# A nanobody against a mycobacterial serine/threonine protein kinase

A glutamate on a strand, flanked by small and hydrophobic residues, is the most distinctive feature of this site. The target is a serine/threonine protein kinase from Mycobacteriaceae, possibly just one domain of it. All structures, and all gains, losses and ties, are computational estimates rather than measurements.

Target sequence: MPAQPHTRRTVRARTAVGFLGAAGALAIASPAAAQPNIATDHNGYVGTAAYCQGSAAAVAFGRTTEALVAICKAPDGELQYRGVRLSDESALMLTATADDSGGFTAANGDVVYDVSSAELLVAEGGKTLHRQPMLQYYAPNNDWSSD

Starting nanobody: QVQLQESGGGLVAAGGSLRLSCAASGNTFSIYRTGWYRQAPGKERELVASISFILGPKYADSVKGRFTISRDNAKNTVYLAMASLKPEDTAVYYCAAQRPFPGGGRYRSGDEFDYWGQGTQVTVSS

The predicted pose of the binder on its target:
């Protein structure tokens, strides 16, 4: 029997805007208390969507209390942001660009994700929505590293 | 591509136990979450248990305390240990697996599964 997709996915229209879009209430179920041990290799968090697949290579990856992120570089030099929400494993993939400070920026409409060795910053329309310190940060395929 | 093969189904008396296996082959490093669904005659397919590296095991209420899902990464195999089986557990059990961004999409909900096995029958006799 082929997969019948249980495709209620789009009806709820809850594109988890940024990983931090839920207002307030869910910190109670935060994985911060559990801090799961997720294996890594040179391409990201193994077994998760925050992992660079195929011929792409990670130039950075890290985690916060609520998210995993990876920055993947294709052979043609294009950068891709991959973000995963730890609470429900929803995932987002965006085109990314390097900034002048060794960090990376990705946008989804008006929502901007800034990734650096210090933090994951999420802003909308220039207003900071969330600022989360990096608990881990790796730069396995270039000179950037915080471990 | 990934192929999933279930085994371990069969006929068992009520109160008995079975262990289902789901062996994955092919490009298995792209599998992020594995689950077991079941479908009884005339009913919709329902998620029974799932496991991922981030969230660990999760269960439907109807099987909590009786079923245990586990993963052996070295064998690329996921197991469903079923204990205290009831006639209501009679169904075809399907293994399903998830990858992060099927079809080139930019967003992935955490509850979508892309690969499916053929199913294995579990029959619990009273």
């Amino acid at each position: 029997m082929p997969a019948q997709p249980h495709t209620r996915r789009t009806v709820r229209a809850r594109t988890a805007v940024g990983f931090l879009g839920a207002a307030g209430a869910l910190a109670i179920a935060s994985p911060a208390a559990a801090q799961p041990n997720i294996a890594t290799d040179h391409n990201g968090y193994v077994g998760t969507a925050a992992y660079c697949q195929g011929s792409a290579a990670a130039v950075a990856f890290g985690r916060t209390t609520e998210a995993l992120v990876a920055i993947c570089k294709a052979p043609d030099g294009e950068l891709q942001y991959r973000g995963v929400r730890l609470s429900d494993e929803s995932a987002l993939m965006l085109t990314a660009t390097a900034d002048d400070s060794g960090g990376f920026t990705a946008a989804n409409g008006d929502v901007v994700y800034d990734v650096s060795s210090a933090e994951l910053l999420v802003a909308e329309g220039g207003k900071t929505l969330h600022r989360q310190p990096m608990l881990q940060y790796y730069a396995p395929n270039n000179d950037w590293s915080s471990d | 591509q990934v192929q999933l093969q279930e085994s371990g189904g069969g006929l068992v008396a009520a109160g008995g136990s079975l262990r289902l296996s789901c062996a994955a082959s092919g490009n298995t490093f792209s599998i992020y979450r594995t689950g077991w669904y079941r479908q009884a005659p005339g009913k919709e397919r329902e998620l029974v248990a799932s496991i991922s590296f981030i969230l660990g095991p999760k269960y439907a209420d109807s099987v909590k305390g009786r079923f245990t899902i586990s993963r052996d990464n070295a064998k690329n195999t996921v197991y469903l240990a079923m204990a205290s089986l009831k006639p209501e557990d009679t169904a075809v059990y399907y293994c399903a697996a998830q990858r992060p961004f099927p079809g080139g999409g930019r967003y992935r909900s955490g509850d979508e599964f892309d690969y499916w096995g053929q199913g294995t029958q579990v029959t619990v006799s009273s």

Numbering runs sequentially along each chain, not by an antibody scheme. The glutamate, target E89, initially met S52, I54 and L55 of the binder's CDR2. CDR1 lay against target G47 and T48, while CDR3 followed the target strand from S90 to M93.

## CDR1 and its neighbouring loops

Y32K/L55Y/Y107P brought a steep predicted decline from the starting design, the first running best. Binder Y32 had rested on target G47 and T48, L55 on E89, and Y107 on S90. The mutant could not be placed reliably, and with all three loops changed, no single swap could be blamed.

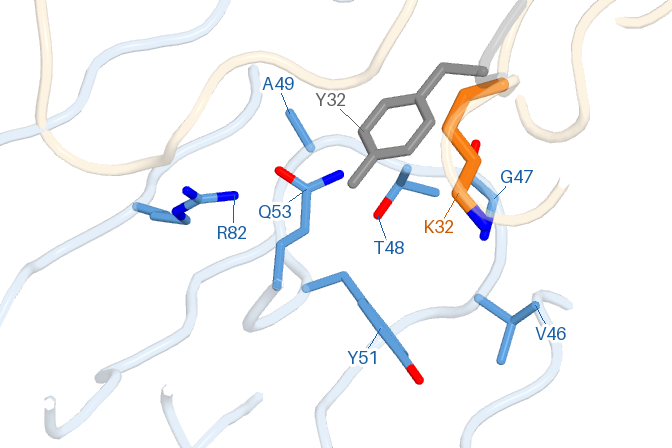
Y32K overlaid on the earlier pose near target G47 and T48, with the old side chain gray, the new one orange and target residues blue. Only one of the repeated predictions is pictured each time, with dashes for its possible hydrogen bonds; the text follows the consensus of the predictions, so the two can differ.

Y32H/R108I/E112Y yielded a binder expected to grip far less firmly than the running best. Besides Y32's contacts, it put at risk binder R108, which lay against target A91 and shared a backbone hydrogen bond with it. Binder E112 had no lasting contact. No dependable pose emerged to separate the effects.

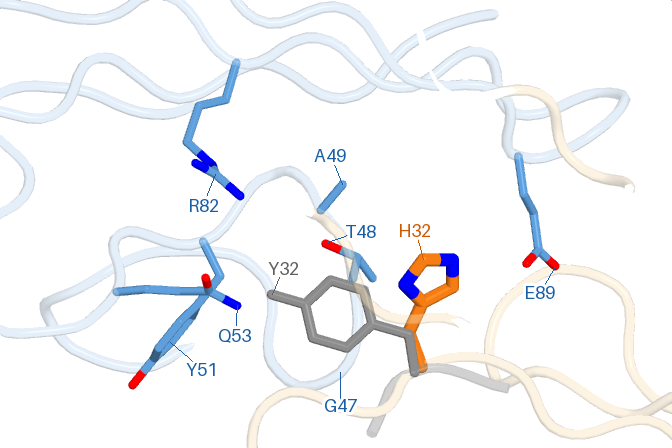
Y32H near target G47, T48 and A49.

## CDR2 and the CDR3 backbone

As a variant of the running best, I54L/R106I was a much weaker predicted binder. Binder I54 had nestled among target T48, L68, L86 and E89, while R106 paired backbone to backbone with target M93. The mutant's placement was too uncertain to show what replaced these contacts.

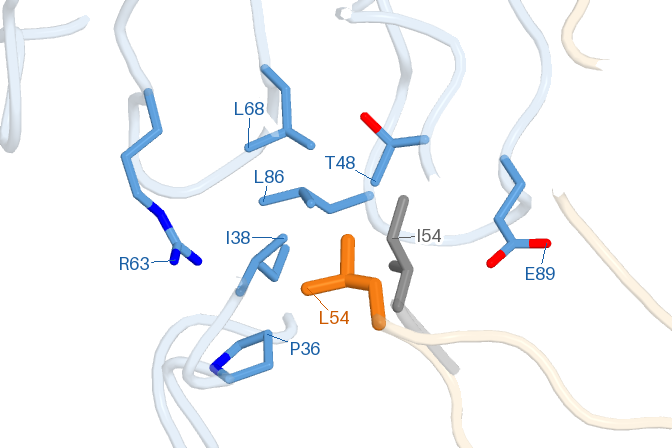
I54L overlaid on the earlier pose near target T48, L68 and L86.

For I31H/R106I, computed affinity fell far below the running best, again without a trustworthy pose. Binder I31 had no stable hold on the target, so suspicion fell on R106I, though it had not been isolated.

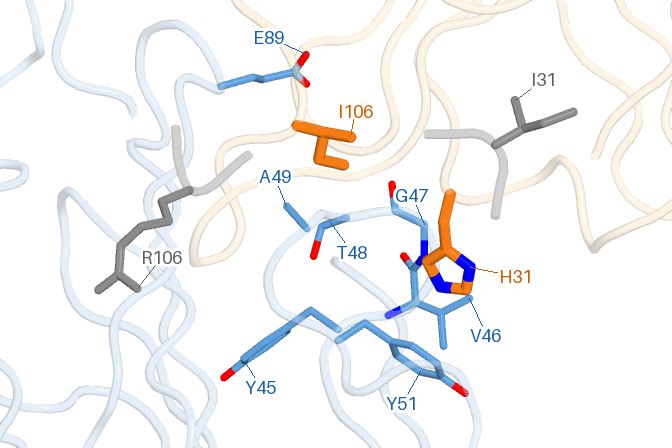
R106I/I31H overlaid on the earlier pose, with target V46, G47 and T48.

R106S alone gave a far looser predicted grip and no settled pose. Serine can make the same backbone bond to target M93, so that contact does not explain the loss. Arginine may have contributed through its charge or by supporting the loop's shape.

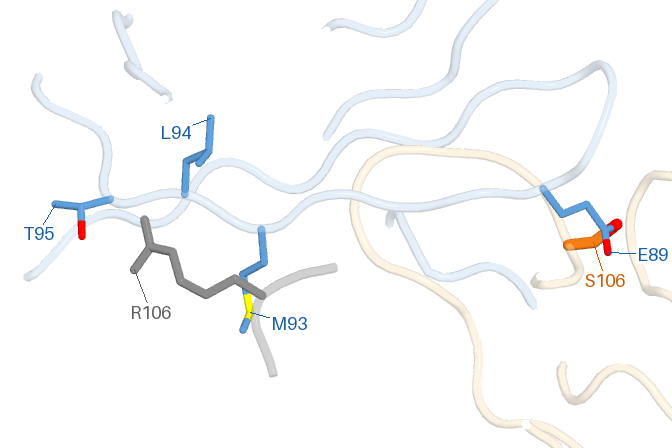
R106S overlaid on the earlier pose near target M93 and L94.

F53T was a stronger binder in the model and became the running best. The phenylalanine had contacted target G47, whereas threonine reached T48 as well. A small polar side chain plausibly fits this loop, with its exposed glycine backbone, better than a bulky ring.

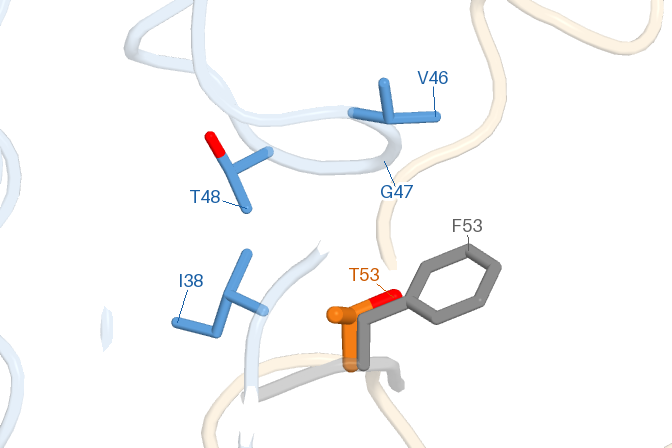
F53T beside target G47 and T48.

L55G/R106I showed a sharp predicted drop from the new running best, with no reliable pose. Glycine removed the binder side chain covering target D88 and E89 and probably loosened CDR2. However, R106 was replaced too, so the cost of L55G remained unknown.

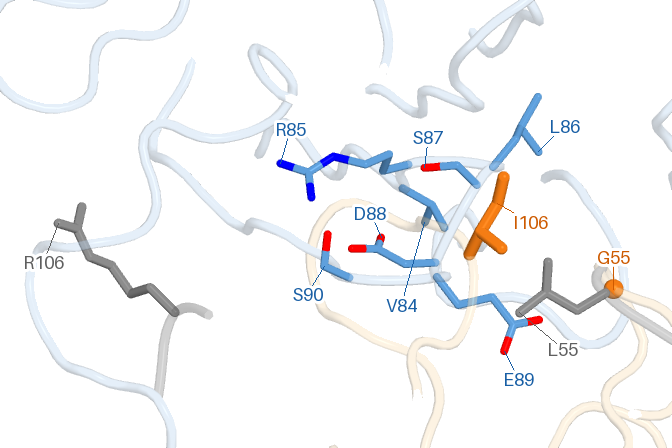
R106I/L55G overlaid on the earlier pose, with target D88 and E89.

Y32Q/R33N/I54M was expected to hold the target much less firmly. Binder Q32 only grazed target G47, T48, A49 and E89. In the running best, binder R33 had formed a salt bridge with E89, which asparagine reduced to a hydrogen bond. M54 reached additionally to target I38 and V84, and binder L55 to S87, but binder T53 lost T48. The extra reach apparently could not offset weaker packing and charge pairing.

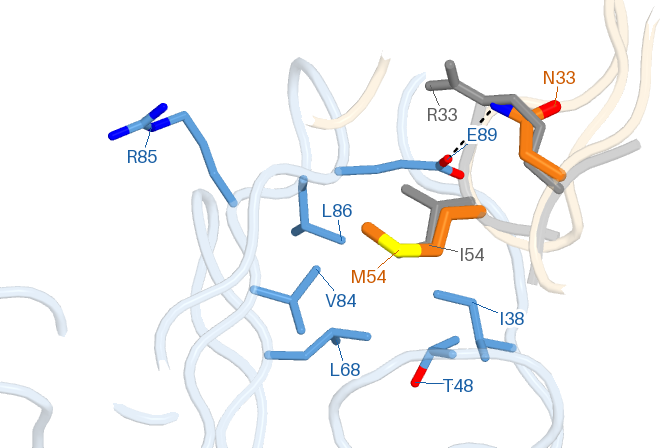
I54M/R33N near target L68, L86 and E89.

## CDR3 and the surface around target A49

R99Q/P100F was a stronger predicted binder and was carried forward. Binder P100 had touched target A49, while phenylalanine also covered A91 and M93. Position 99 made no persistent contact either way, and binder R33 lost its salt bridge to target E89. Added hydrophobic burial is the likely explanation, although the swaps were not separated.

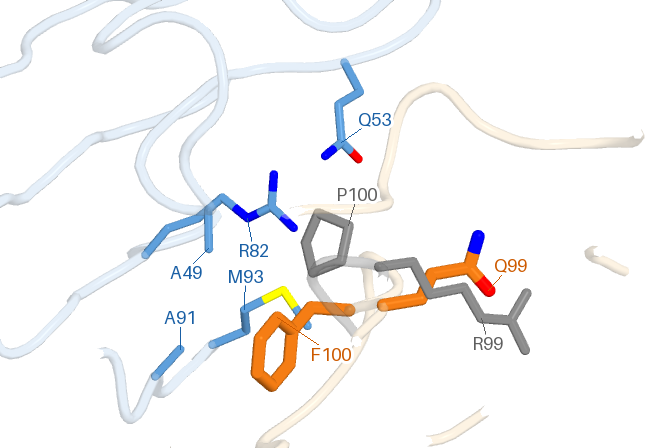
P100F/R99Q near target A49, A91 and M93.

With F100P/R106I, modelled affinity dropped far below the running best. It removed the ring covering target A49, A91 and M93 along with the sensitive binder arginine. No credible pose remained to apportion the damage.

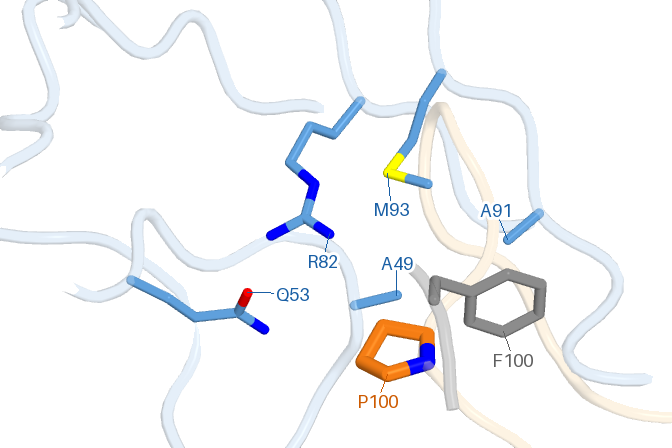
F100P overlaid on the earlier pose near target A49, A91 and M93.

## CDR1 and CDR2 around target T48 and E89

I54L by itself gave a less firm predicted grip. Leucine kept target L86 and E89 and picked up I38, but left T48 and L68. Binder T53 also lost T48. Since the residues are isomers, the difference probably lay in shape, with isoleucine's branch near the backbone fitting better.

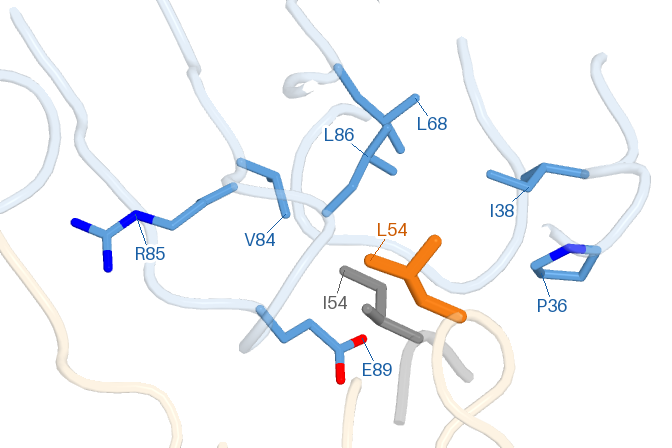
I54L among target I38, L68 and L86.

Y32L/S52G was computed to be a far weaker binder and could not be positioned with confidence. By then, binder Y32 lay against target T48 and A49 and hydrogen-bonded to Q53, while binder S52 hydrogen-bonded to E89. Neither replacement has a side chain able to make such bonds.

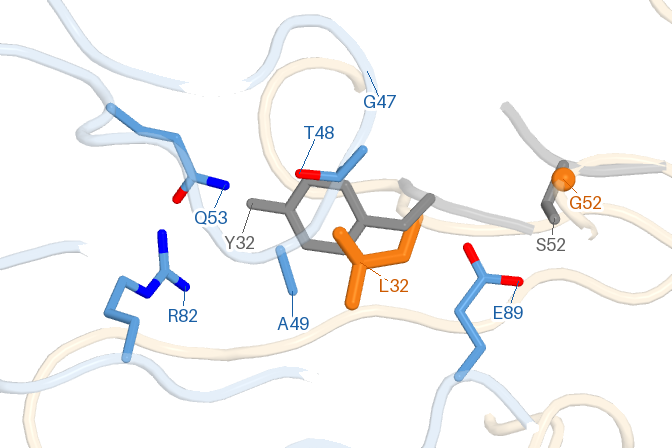
Y32L/S52G overlaid on the earlier pose near target T48, Q53 and E89.

Y32E/Y107N also meant a large predicted decline, with no convincing pose. It removed the binder's rings from target T48 and A49 and from S90 and L92. Smaller polar residues probably cover these surfaces poorly, and E32 may have been repelled by target E89.

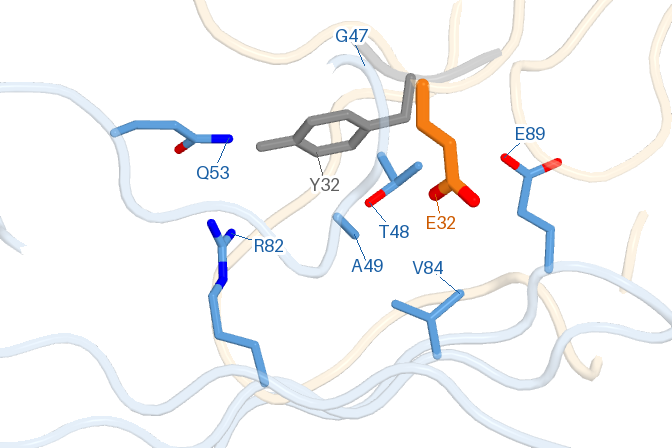
Y32E overlaid on the earlier pose near target T48, A49 and E89.

R33K/P57T/P102T tightened the predicted grip and became the running best. Binder R33 had only skimmed target E89, whereas lysine formed a salt bridge with it. Position 57 stayed out of steady contact, and T102 gave up proline's faint contacts with target Q53, Q80 and M93. The charge pair is the clearest explanation, but removing prolines may also have relaxed the loops.

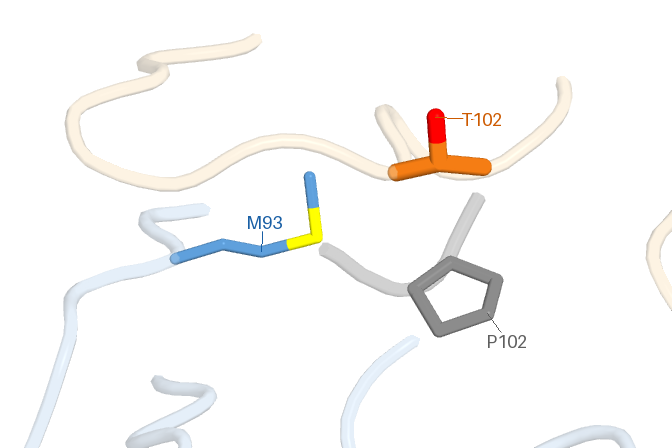
P102T near target M93, with the old binder overlaid on the new pose.

## The CDR3 edge and the hydrophobic patch under CDR2

Y107R was a weaker predicted binder than the running best. The tyrosine had rested against target A16 and S90, while arginine merely brushed A91, L92 and N108. Binder F100 shifted from target Q53 toward A91 and M93, and binder F101 lost M93. A flexible charged chain seemed a poor substitute for the flat ring.

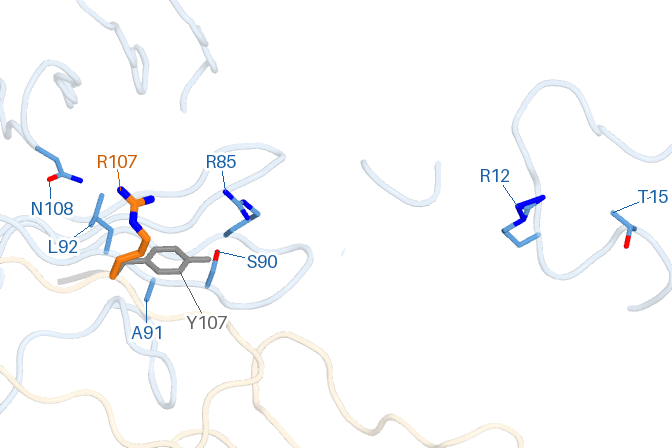
Y107R near target S90, A91 and L92.

I54L, retried on this background, lowered the computed affinity again. Leucine once more traded target T48 and L68 for I38. Binder T53 still touched target G47 but lost its hydrogen bond to that backbone and its T48 contact, while binder L55 gained S87. The swap thus appeared to disturb its neighbours too.

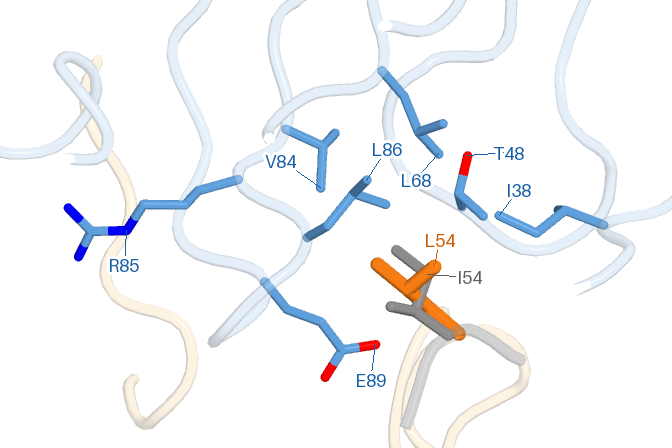
I54L among target I38, T48, L68 and L86.

S30E/I54L yielded a binder predicted to grip far less firmly. Binder L54 and T53 changed as before, and position 30 only grazed target Q53 with either side chain. The deeper loss than with I54L alone suggests a cost from S30E, which the contacts do not explain.

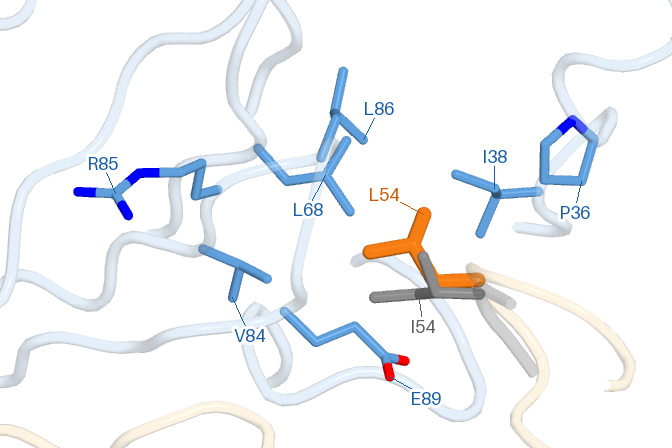
I54L near target I38, L86 and E89.

## What this target wants

The best design overall carried R33K/F53T/P57T/R99Q/P100F/P102T. It was predicted to bind far better than the start, with moderate confidence in its interface.

Final nanobody: QVQLQESGGGLVAAGGSLRLSCAASGNTFSIYKTGWYRQAPGKERELVASISTILGTKYADSVKGRFTISRDNAKNTVYLAMASLKPEDTAVYYCAAQQFFTGGGRYRSGDEFDYWGQGTQVTVSS

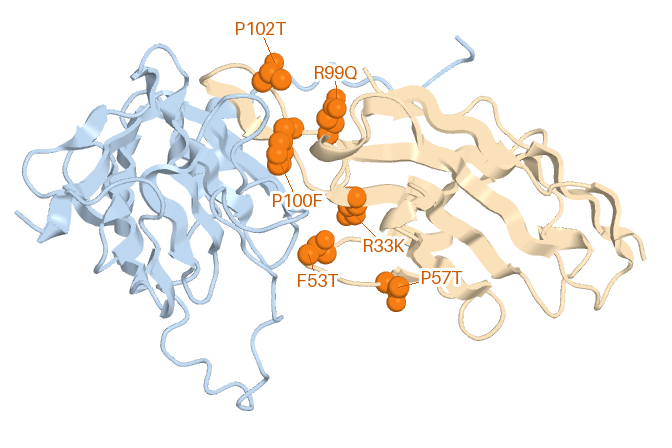
The final complex, with the target pale blue, the binder pale orange and side chains that differ from the start as orange spheres.

Around target E89, the predictions favor a positive partner at binder position 33, a hydrogen-bond donor such as S52, and cover from L55. They favor a small polar threonine at 53 against target G47 and T48, and isoleucine at 54 against target T48, L68 and L86.

The preferred design also laid aromatic rings across the surface: binder Y32 and F100 over target T48 and A49, F101 on M93, and Y107 on A16 and S90. Binder R106 and R108 paired with the target backbone at M93 and A91, and R106 appears worth keeping even though its contact was through the backbone.

The predictions argue most directly against I54L, R106S, Y107R and a return to phenylalanine at 53. Glutamate at 30 and replacements of Y32 also look unfavorable, but were tested only alongside other swaps.